A binder at this site on the L,D-transpeptidase catalytic domain from Cohaesibacter has a mixed surface to satisfy. Leucine and phenylalanine side chains on the strands offer a nonpolar patch, but arginines and glutamates lie close by, so it must cover the patch without stranding a charge. Binding is judged here entirely from computed structures and outcomes, with nothing measured.

Target sequence: MLALGHSLISYLKTKIFTPLSKTAALGLMLTALLGATPSFATVNDEIQIRVDLAKQKMFVSINGWKKYTWPISSAREGFDTPEGLYRPTRMYETYRSKEYNNAPMPYSIFFYRGYAIHGTSAVKSLGTPASHGCIRLDPDNAKQLYELVDVNGKNNTRVFIH

Starting nanobody sequence: QVQLVESGGGSVQAGGSLRLSCAASGVIFSILLMGWFRQAPGKQREFVAAITGDGGKTYYADSVKGRFTITRDNAKNTMYLQMDSLKPEDTAVYYCNALILGLNGGVRSYWGQGTQVTVSS

Folding the sequences together gives this model.
């Protein structure tokens, strides 16, 4: 009852109420009575956002399955989109850039300092470097990504820029 | 099934060094990235360092730059984290992590069970 039962409940709460888990353990009632590990009770959607700067594409995986491939624009010549491994830090449905003439940045997902993934009206430039450092998406794709990250949690989301 | 096994954790005085190892087995697809994360009690798991599968690039959290060095031995499918100038705030469970790229371009994250690092004042 003590440690094992506590671990199971904590594991389920972590999987249900933390960035790693969002769904109930419908198939787990039988295993919880026996104290078995609820390994498949992990129903958290793990979101992997991979940005390939050379290809100017974003690949979004959900629980290891590639779900989206989207054209993006990253920094143009003279600017940098920082390579690295990040997590989302701040998210805003509506945001305007103070640095760049109050430009709209819908569905902003910040990942490092002032760098964000966000929607853009400059959709014709997608697929080529065109920004001052942020990662631009078609607005519909930015909304979809924002909702994925919001539902599944920033701590269940990885951003890898290479 | 991918397995990641950490080793090399332990206790050391501030200013000391430790070397962590992570051996990967059961990998059928490309390893995109291997790295280390750490979690102190009551805190969220945080990024420490990573190295690309081909060993061509390394990434470090700001808090460890200049003190930690990540390397990889492709022949042994093992990565290492050399931790120098250790501080009490480096005390945590260190987890090995791998991002594995599948044939269809999907990416999945795999975790080791963790190894404890304790740095005393």
């Amino acid at each position: 009852m003590l440690a094992l039962g506590h671990s199971l409940i904590s594991y389920l709460k972590t999987k249900i109420f933390t960035p790693l888990s969002k769904t109930a353990a419908l198939g787990l009632m039988l295993t919880a009575l026996l104290g078995a590990t609820p390994s498949f009770a992990t129903v958290n959607d793990e979101i992997q956002i991979r940005v390939d700067l050379a290809k100017q594409k974003m690949f979004v995986s959900i629980n290891g399955w590639k779900k989206y491939t989207w054209p993006i624009s990253s920094a143009r010549e003279g600017f940098d989109t920082p390579e690295g491994l990040y997590r989302p830090t701040r998210m805003y449905e509506t945001y305007r850039s103070k640095e760049y003439n109050n430009a709209p940045m819908p569905y902003s997902i910040f990942f490092y300092r002032g760098y964000a993934i966000h929607g853009t009206s400059a959709v014709k430039s997608l697929g080529t470097p065109a920004s001052h450092g942020c990662i631009r998406l078609d607005p519909d794709n930015a909304k979809q990504l924002y909702e994925l990250v919001d539902v599944n949690g920033k701590n269940n989301t990885r951003v890898f820029i290479h | 099934q991918v397995q990641l096994v950490e080793s090399g954790g332990g206790s050391v005085q501030a200013g000391g060094s430790l070397r962590l190892s992570c051996a990967a087995s059961g990998v059928i697809f490309s390893i995109l990235l291997m790295g280390w994360f750490r979690q102190a009690p009551g805190k969220q798991r945080e990024f420490v360092a990573a190295i690309t599968g081909d060993g061509g690039k390394t990434y470090y959290a700001d808090s460890v730059k200049g003190r930690f060095t990540i390397t990889r031995d492709n022949a042994k499918n093992t990565m290492y984290l050399q931790m120098d100038s250790l501080k009490p705030e480096d005390t945590a469970v260190y987890y090995c992590n791998a991002l594995i790229l599948g044939l269809n371009g999907g990416v999945r994250s795999y975790w080791g069970q963790g190894t404890q690092v304790t740095v005393s004042s």

Numbering is sequential along each chain and follows no antibody scheme. In the starting model, binder Leu32, Leu33, Phe37, Phe47 and Tyr59 gather around target Leu85 and Phe160. Binder Lys57 pairs with target Glu83, while CDR3 reaches target Glu46, Gln48, Ser61, Asn63, Gly64 and Arg158. Each variant is made from the incumbent, the best design so far, and compared with it.

## Variant 1: position 99

Changing leucine 99 to arginine in CDR3 is predicted to impair binding severely. The leucine rests against target Arg158, whereas the variant has no reliable placement on the target. A positive charge beside that arginine is probably a poor substitute for a nonpolar contact.

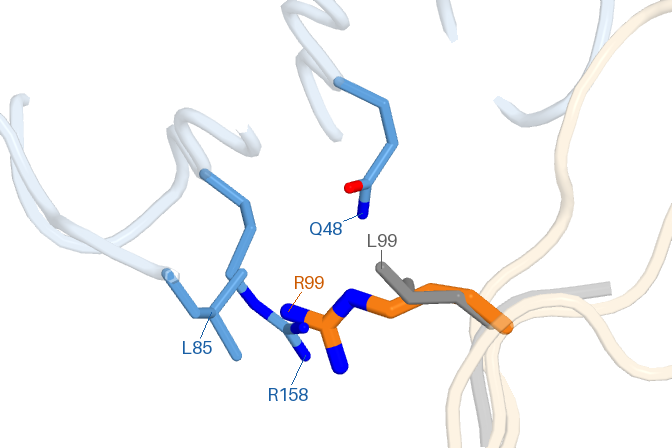
Leucine 99 to arginine, overlaid on the earlier pose, with the old side chain gray, the new one orange and target Gln48, Leu85 and Arg158 blue. Only one of the repeated predictions is pictured each time, with dashes for its possible hydrogen bonds; some don't hold up in repeat predictions, and the text doesn't count them.

## Variant 2: position 106

The calculation strongly disfavors glycine 106 to alanine in CDR3. The glycine only grazes target Ser61, Gly64, Trp65 and Lys66, yet adding a methyl group leaves the binding mode uncertain. The loop may need glycine's backbone freedom, or may have no room for a side chain.

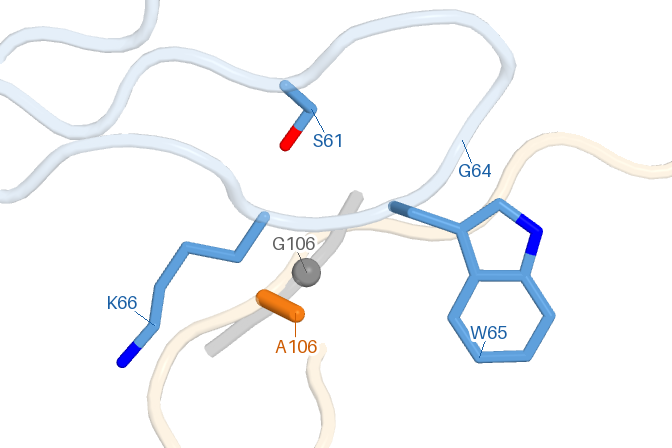
Glycine 106 to alanine, with target Ser61, Gly64, Trp65 and Lys66.

## Variant 3: position 107

Valine 107 to alanine in CDR3 ranks better and becomes the incumbent. Alanine gives up the valine's contact with target Gln48 but keeps the backbone hydrogen bond to target Ser61. The smaller side chain may let the loop sit more comfortably against the strands.

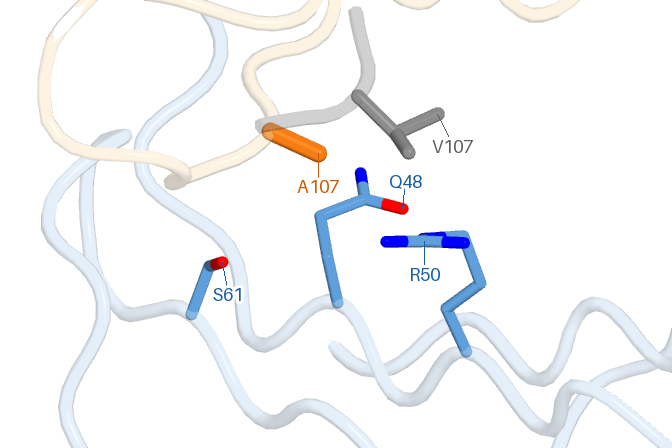
Valine 107 to alanine, with target Gln48, Arg50 and Ser61.

## Variant 4: positions 33, 59 and 99

Together, leucine 33 to histidine in CDR1, tyrosine 59 to phenylalanine in CDR2 and leucine 99 to phenylalanine are predicted to be very damaging. In the incumbent, Leu33 covers target Leu85 and Phe160, Tyr59 lies over target Glu83, Gly84 and Phe160, and Leu99 now meets target Gln48. No dependable complex emerges for the variant. Added polarity at 33, a missing hydroxyl at 59 and extra bulk at 99 could each contribute.

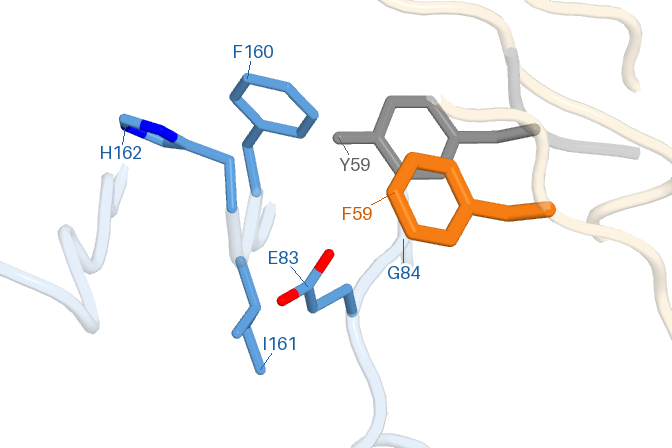
Tyrosine 59 to phenylalanine, with target Glu83, Gly84, Phe160, Ile161 and His162.

## Variant 5: position 105

Glycine 105 to phenylalanine in CDR3 is expected to reduce affinity. Both residues merely brush target Lys66, so the ring gains no useful contact. Elsewhere, a salt bridge between binder framework Asp62 and target Arg113 disappears, suggesting that the effect travels beyond the loop.

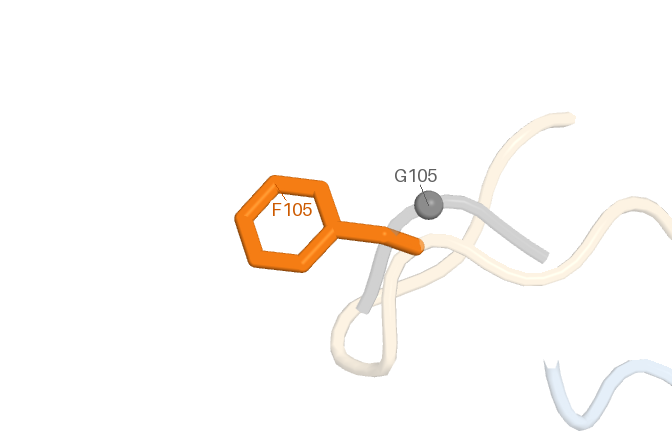
Glycine 105 to phenylalanine, with no target residue near enough to draw.

## Variant 6: position 59

With tyrosine 59 to asparagine, the design ranks far worse. The tyrosine spans target Glu83, Gly84 and Phe160, and without it the nanobody finds no convincing position. Asparagine is polar but probably too short and narrow to cover that surface.

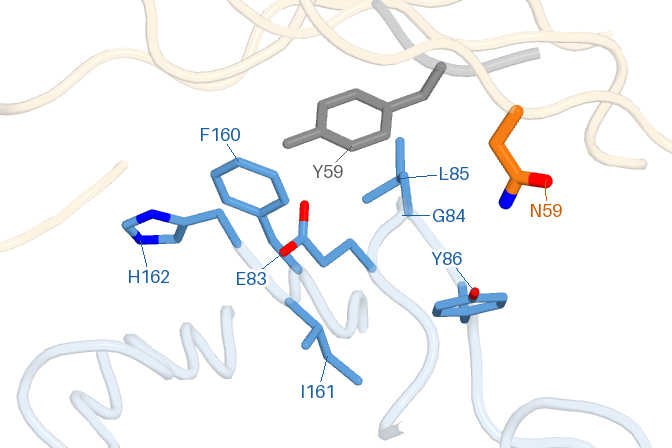
Tyrosine 59 to asparagine, with target Glu83, Gly84, Leu85, Tyr86, Phe160, Ile161 and His162.

## Variant 7: positions 33, 56 and 109

Leucine 33 to valine, glycine 56 to serine in CDR2 and serine 109 to glutamate in CDR3 are jointly predicted to improve binding, and all three carry forward. Val33 keeps the contacts with target Leu85 and Phe160, and position 56 has no lasting contact before or after.

Ser109 makes hydrogen bonds to target Glu46, Gln48 and the backbone of Asn44. Glu109 trades them for salt bridges to target Arg87 and Arg158, and also lies along Arg158. Binder Asn97 loses its hydrogen bond to Arg158, while binder Lys57 adds close contact with target Glu83. Charge pairing is a plausible source of the gain, although no variant isolates it.

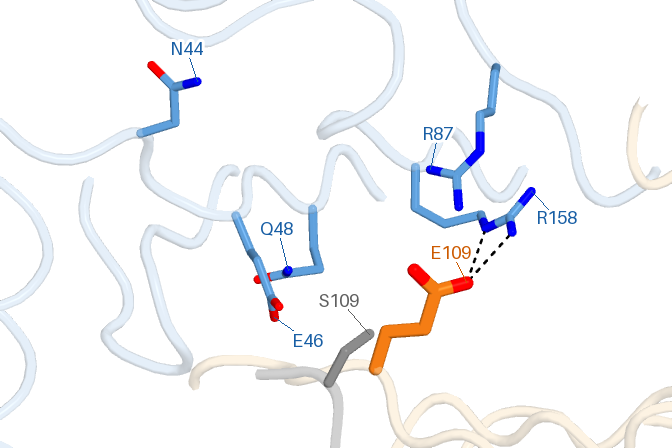
Serine 109 to glutamate, with target Asn44, Glu46, Gln48, Arg87 and Arg158.

## Variant 8: position 107

Changing alanine 107 to valine is strongly disfavored by the calculation. Alanine holds the backbone hydrogen bond to target Ser61, while the valine variant cannot be placed with confidence. The starting design accommodates valine, so the interface may have become less forgiving of a branched side chain here.

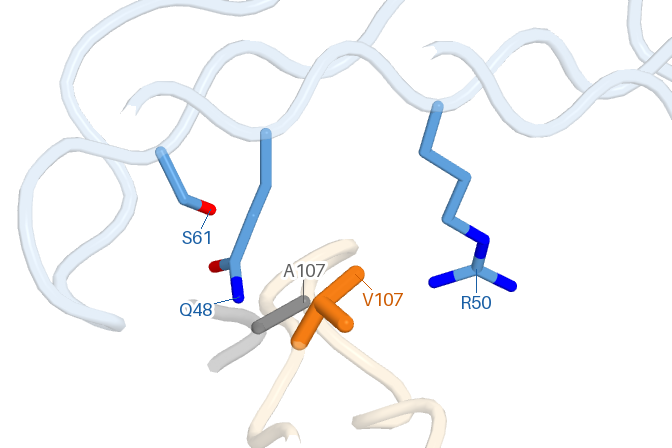
Alanine 107 to valine, with target Gln48, Arg50 and Ser61.

## Variant 9: positions 50, 59 and 107

The combination of alanine 50 to phenylalanine in CDR2, tyrosine 59 to arginine and alanine 107 to glycine ranks much worse. Where Ala50 just reaches target Leu85, Phe50 presses against target Glu83, Gly84, Leu85, Phe160 and His162. Arg59 forms a salt bridge to Glu83 in place of the hydrogen bond that Tyr59 makes in the incumbent, but no longer covers Gly84 or Phe160. Gly107 loses the bond to target Ser61 and only skims target Gly64.

The nanobody also shifts. Binder Phe47 gains target Gly84, and binder Leu101 gains target Arg50 and Phe160. Meanwhile binder Val33 leaves target Leu85, Leu99 leaves Gln48, and Arg108 loses its hydrogen bond to the Asn63 backbone. The new contacts apparently fail to repay those disturbed, though the cost cannot be assigned to one change.

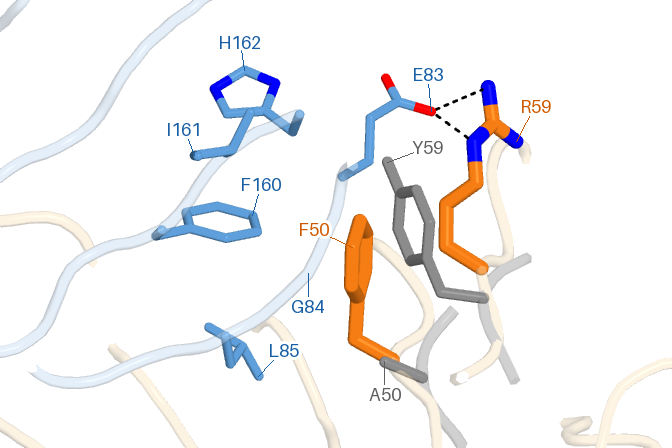
Alanine 50 to phenylalanine and tyrosine 59 to arginine, with target Glu83, Gly84, Leu85, Phe160, Ile161 and His162.

## Variant 10: position 106

Glycine 106 to lysine is expected to reduce affinity sharply. The glycine's light contact with target Ser61 and Gly64 through Lys66 gives way to an unresolved binding mode. Repulsion from Lys66 is possible, but neutral alanine also fares badly, which points more toward space or backbone shape.

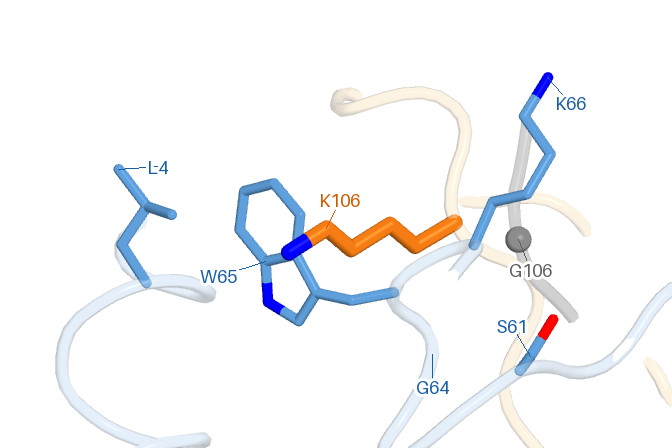
Glycine 106 to lysine, overlaid on the earlier pose, with target Leu4, Ser61, Gly64, Trp65 and Lys66.

## Variant 11: position 59

On its own, tyrosine 59 to phenylalanine is predicted to impair binding greatly. Phenylalanine keeps the ring that lies over target Glu83, Gly84 and Phe160 but lacks the hydroxyl that bonds to Glu83, and no trustworthy complex results. That hydroxyl appears to be an important anchor, and its loss could also account for variant 4.

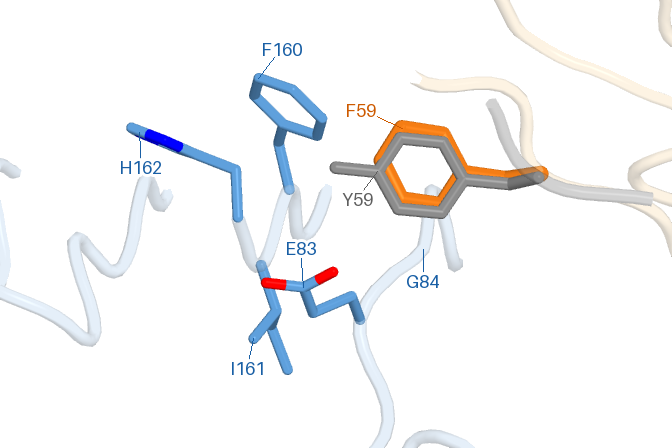
Tyrosine 59 to phenylalanine, with target Glu83, Gly84, Phe160, Ile161 and His162.

## Variant 12: position 106

Glycine 106 to proline ranks far below the incumbent. The model no longer settles on a placement for the nanobody, whose glycine passes lightly by target Ser61, Gly64, Trp65 and Lys66. Proline both adds bulk and restricts the backbone, so either explanation for the glycine preference still fits.

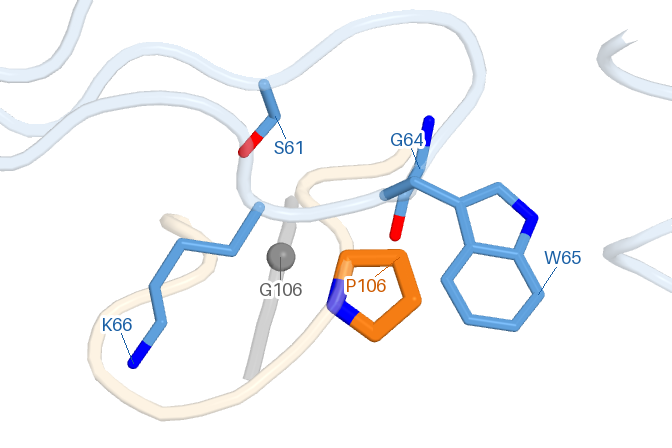
Glycine 106 to proline, overlaid on the earlier pose, with target Ser61, Gly64, Trp65 and Lys66.

## Variant 13: positions 32, 59 and 103

The calculation heavily disfavors leucine 32 to methionine in CDR1 combined with tyrosine 59 to threonine and leucine 103 to isoleucine in CDR3. In the incumbent, Leu32 leans on target Arg50 and Leu103 has no persistent partner. The variant's position on the target is uncertain. Threonine is the likeliest cause, since it lacks the ring and probably the reach to bond with target Glu83, but the other changes may contribute.

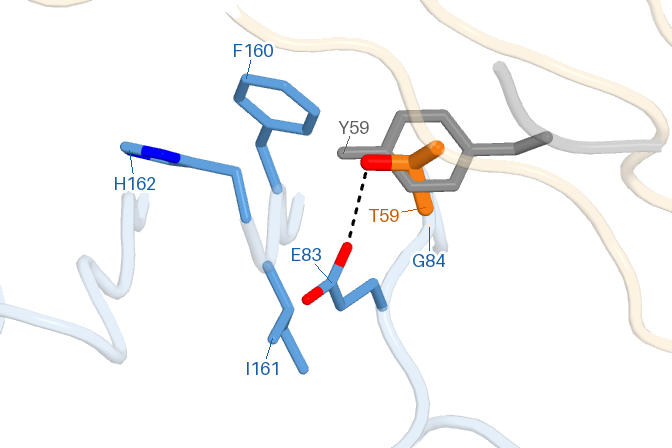
Tyrosine 59 to threonine, with target Glu83, Gly84, Phe160, Ile161 and His162.

## Variant 14: position 105

Glycine 105 to alanine is predicted to be highly damaging. The glycine has only a glancing contact with target Lys66, so contacts do not explain why the variant lacks a reliable binding mode. The larger phenylalanine costs less, albeit in an earlier incumbent, which suggests loop conformation matters more than simple crowding.

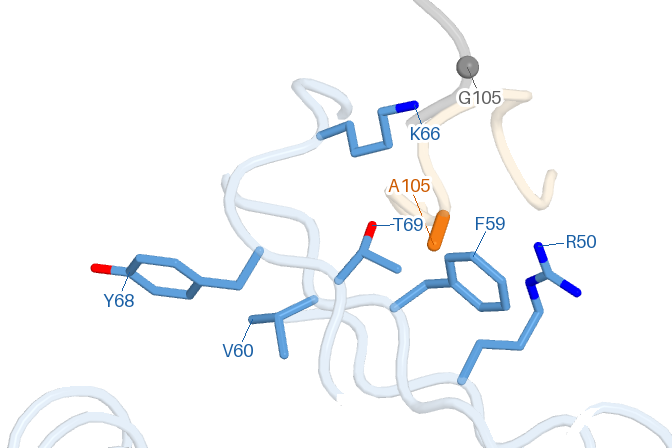
Glycine 105 to alanine, overlaid on the earlier pose, with target Arg50, Phe59, Val60, Lys66, Tyr68 and Thr69.

## Variant 15: position 29

Phenylalanine 29 to glycine in CDR1 is expected to enhance affinity, and this variant takes over as the incumbent. Neither residue contacts the target consistently, but binder Arg108 in CDR3 gains a salt bridge to target Glu46. The effect seems indirect, perhaps through a rearrangement of the loops.

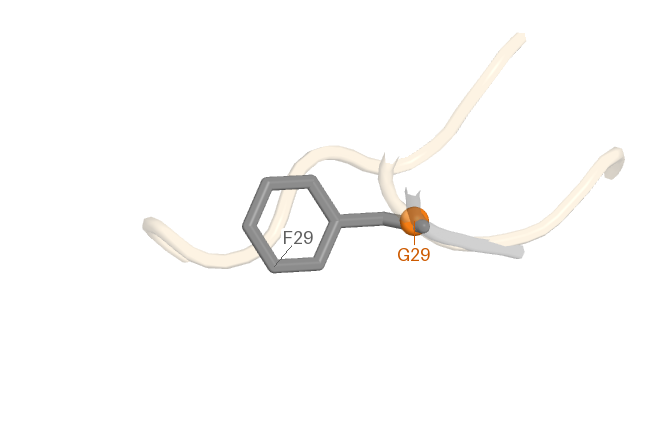
Phenylalanine 29 to glycine, with no target residue near enough to draw.

## Variant 16: position 99

For leucine 99 to lysine, the calculation predicts much weaker binding. The leucine now nestles against target Gln48 and Phe160, while the lysine variant has no well-defined placement. As with arginine, the likely problem is a positive charge in a partly nonpolar space near target Arg158.

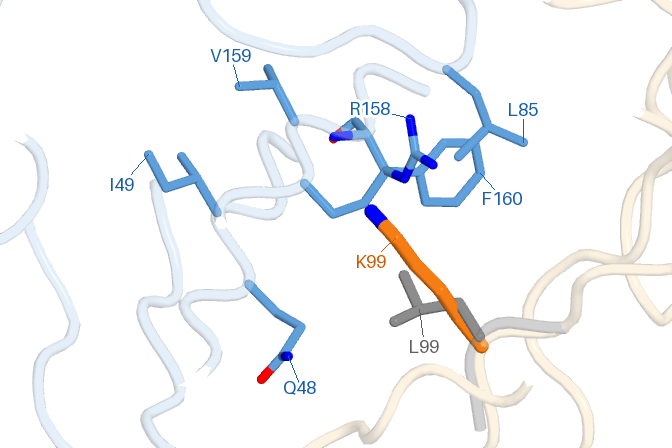
Leucine 99 to lysine, overlaid on the earlier pose, with target Gln48, Ile49, Leu85, Arg158, Val159 and Phe160.

## Variant 17: positions 33, 57 and 106

Valine 33 to leucine, lysine 57 to arginine in CDR2 and glycine 106 to proline together rank far worse. Val33 covers target Leu85 and Phe160, Lys57 pairs with target Glu83, and Gly106 skirts target Ser61 and Gly64 through Lys66. The variant yields no credible complex. Proline alone has that effect in variant 12, so little can be inferred about the two conservative changes.

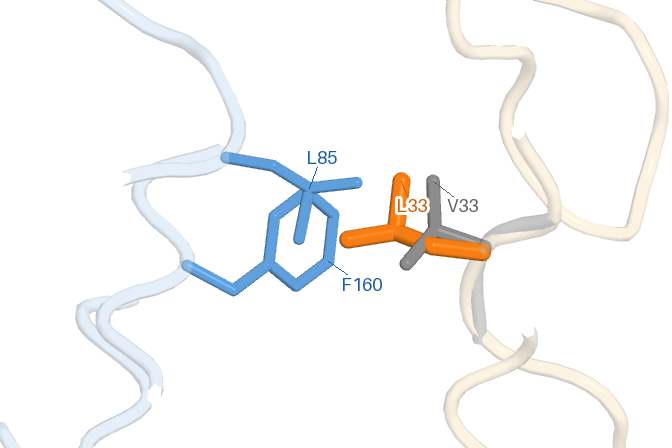
Valine 33 to leucine, overlaid on the earlier pose, with target Leu85 and Phe160.

## The resulting design

Variant 15 is the best overall, ranking far above the start with a confidently predicted interface. It carries phenylalanine 29 to glycine, leucine 33 to valine, glycine 56 to serine, valine 107 to alanine and serine 109 to glutamate.

Final nanobody sequence: QVQLVESGGGSVQAGGSLRLSCAASGVIGSILVMGWFRQAPGKQREFVAAITGDGSKTYYADSVKGRFTITRDNAKNTMYLQMDSLKPEDTAVYYCNALILGLNGGAREYWGQGTQVTVSS

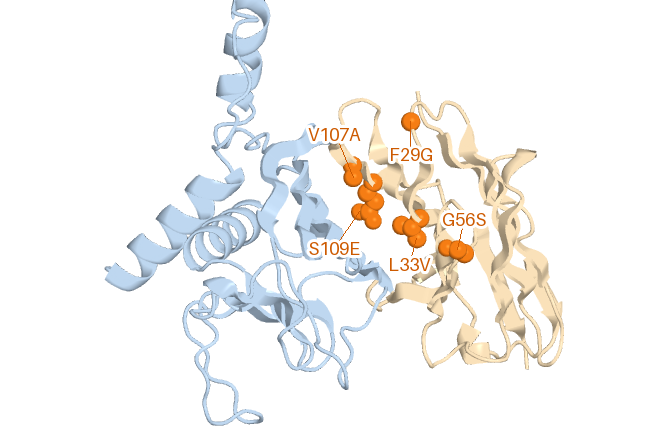
The whole final complex, with the target pale blue, the binder pale orange and the side chains that differ from the start as orange spheres.

## What this target wants

The predictions favor a nonpolar center bordered by matched charges. Binder Val33, Phe37, Phe47 and Leu99 cover the patch around target Leu85 and Phe160, with Leu32 against target Arg50. Position 59 calls for tyrosine, whose ring covers target Gly84 and Phe160 while its hydroxyl bonds to Glu83. Around this center, binder Lys57 pairs with target Glu83, Asp62 with Arg113, Arg108 with Glu46, and Glu109 with Arg87 and Arg158.

In CDR3, the calculation prefers glycine at 105 and 106 and a small alanine at 107, whose backbone bonds to target Ser61. Binder Asn104 and Arg108 hold the neighboring target backbone at Gly64 and Asn63. Away from the interface, glycine is favored over phenylalanine at 29. The changes predicted to be worth avoiding are a positive charge at 99, a replacement for Tyr59, a side chain at 105 or 106, and valine at 107.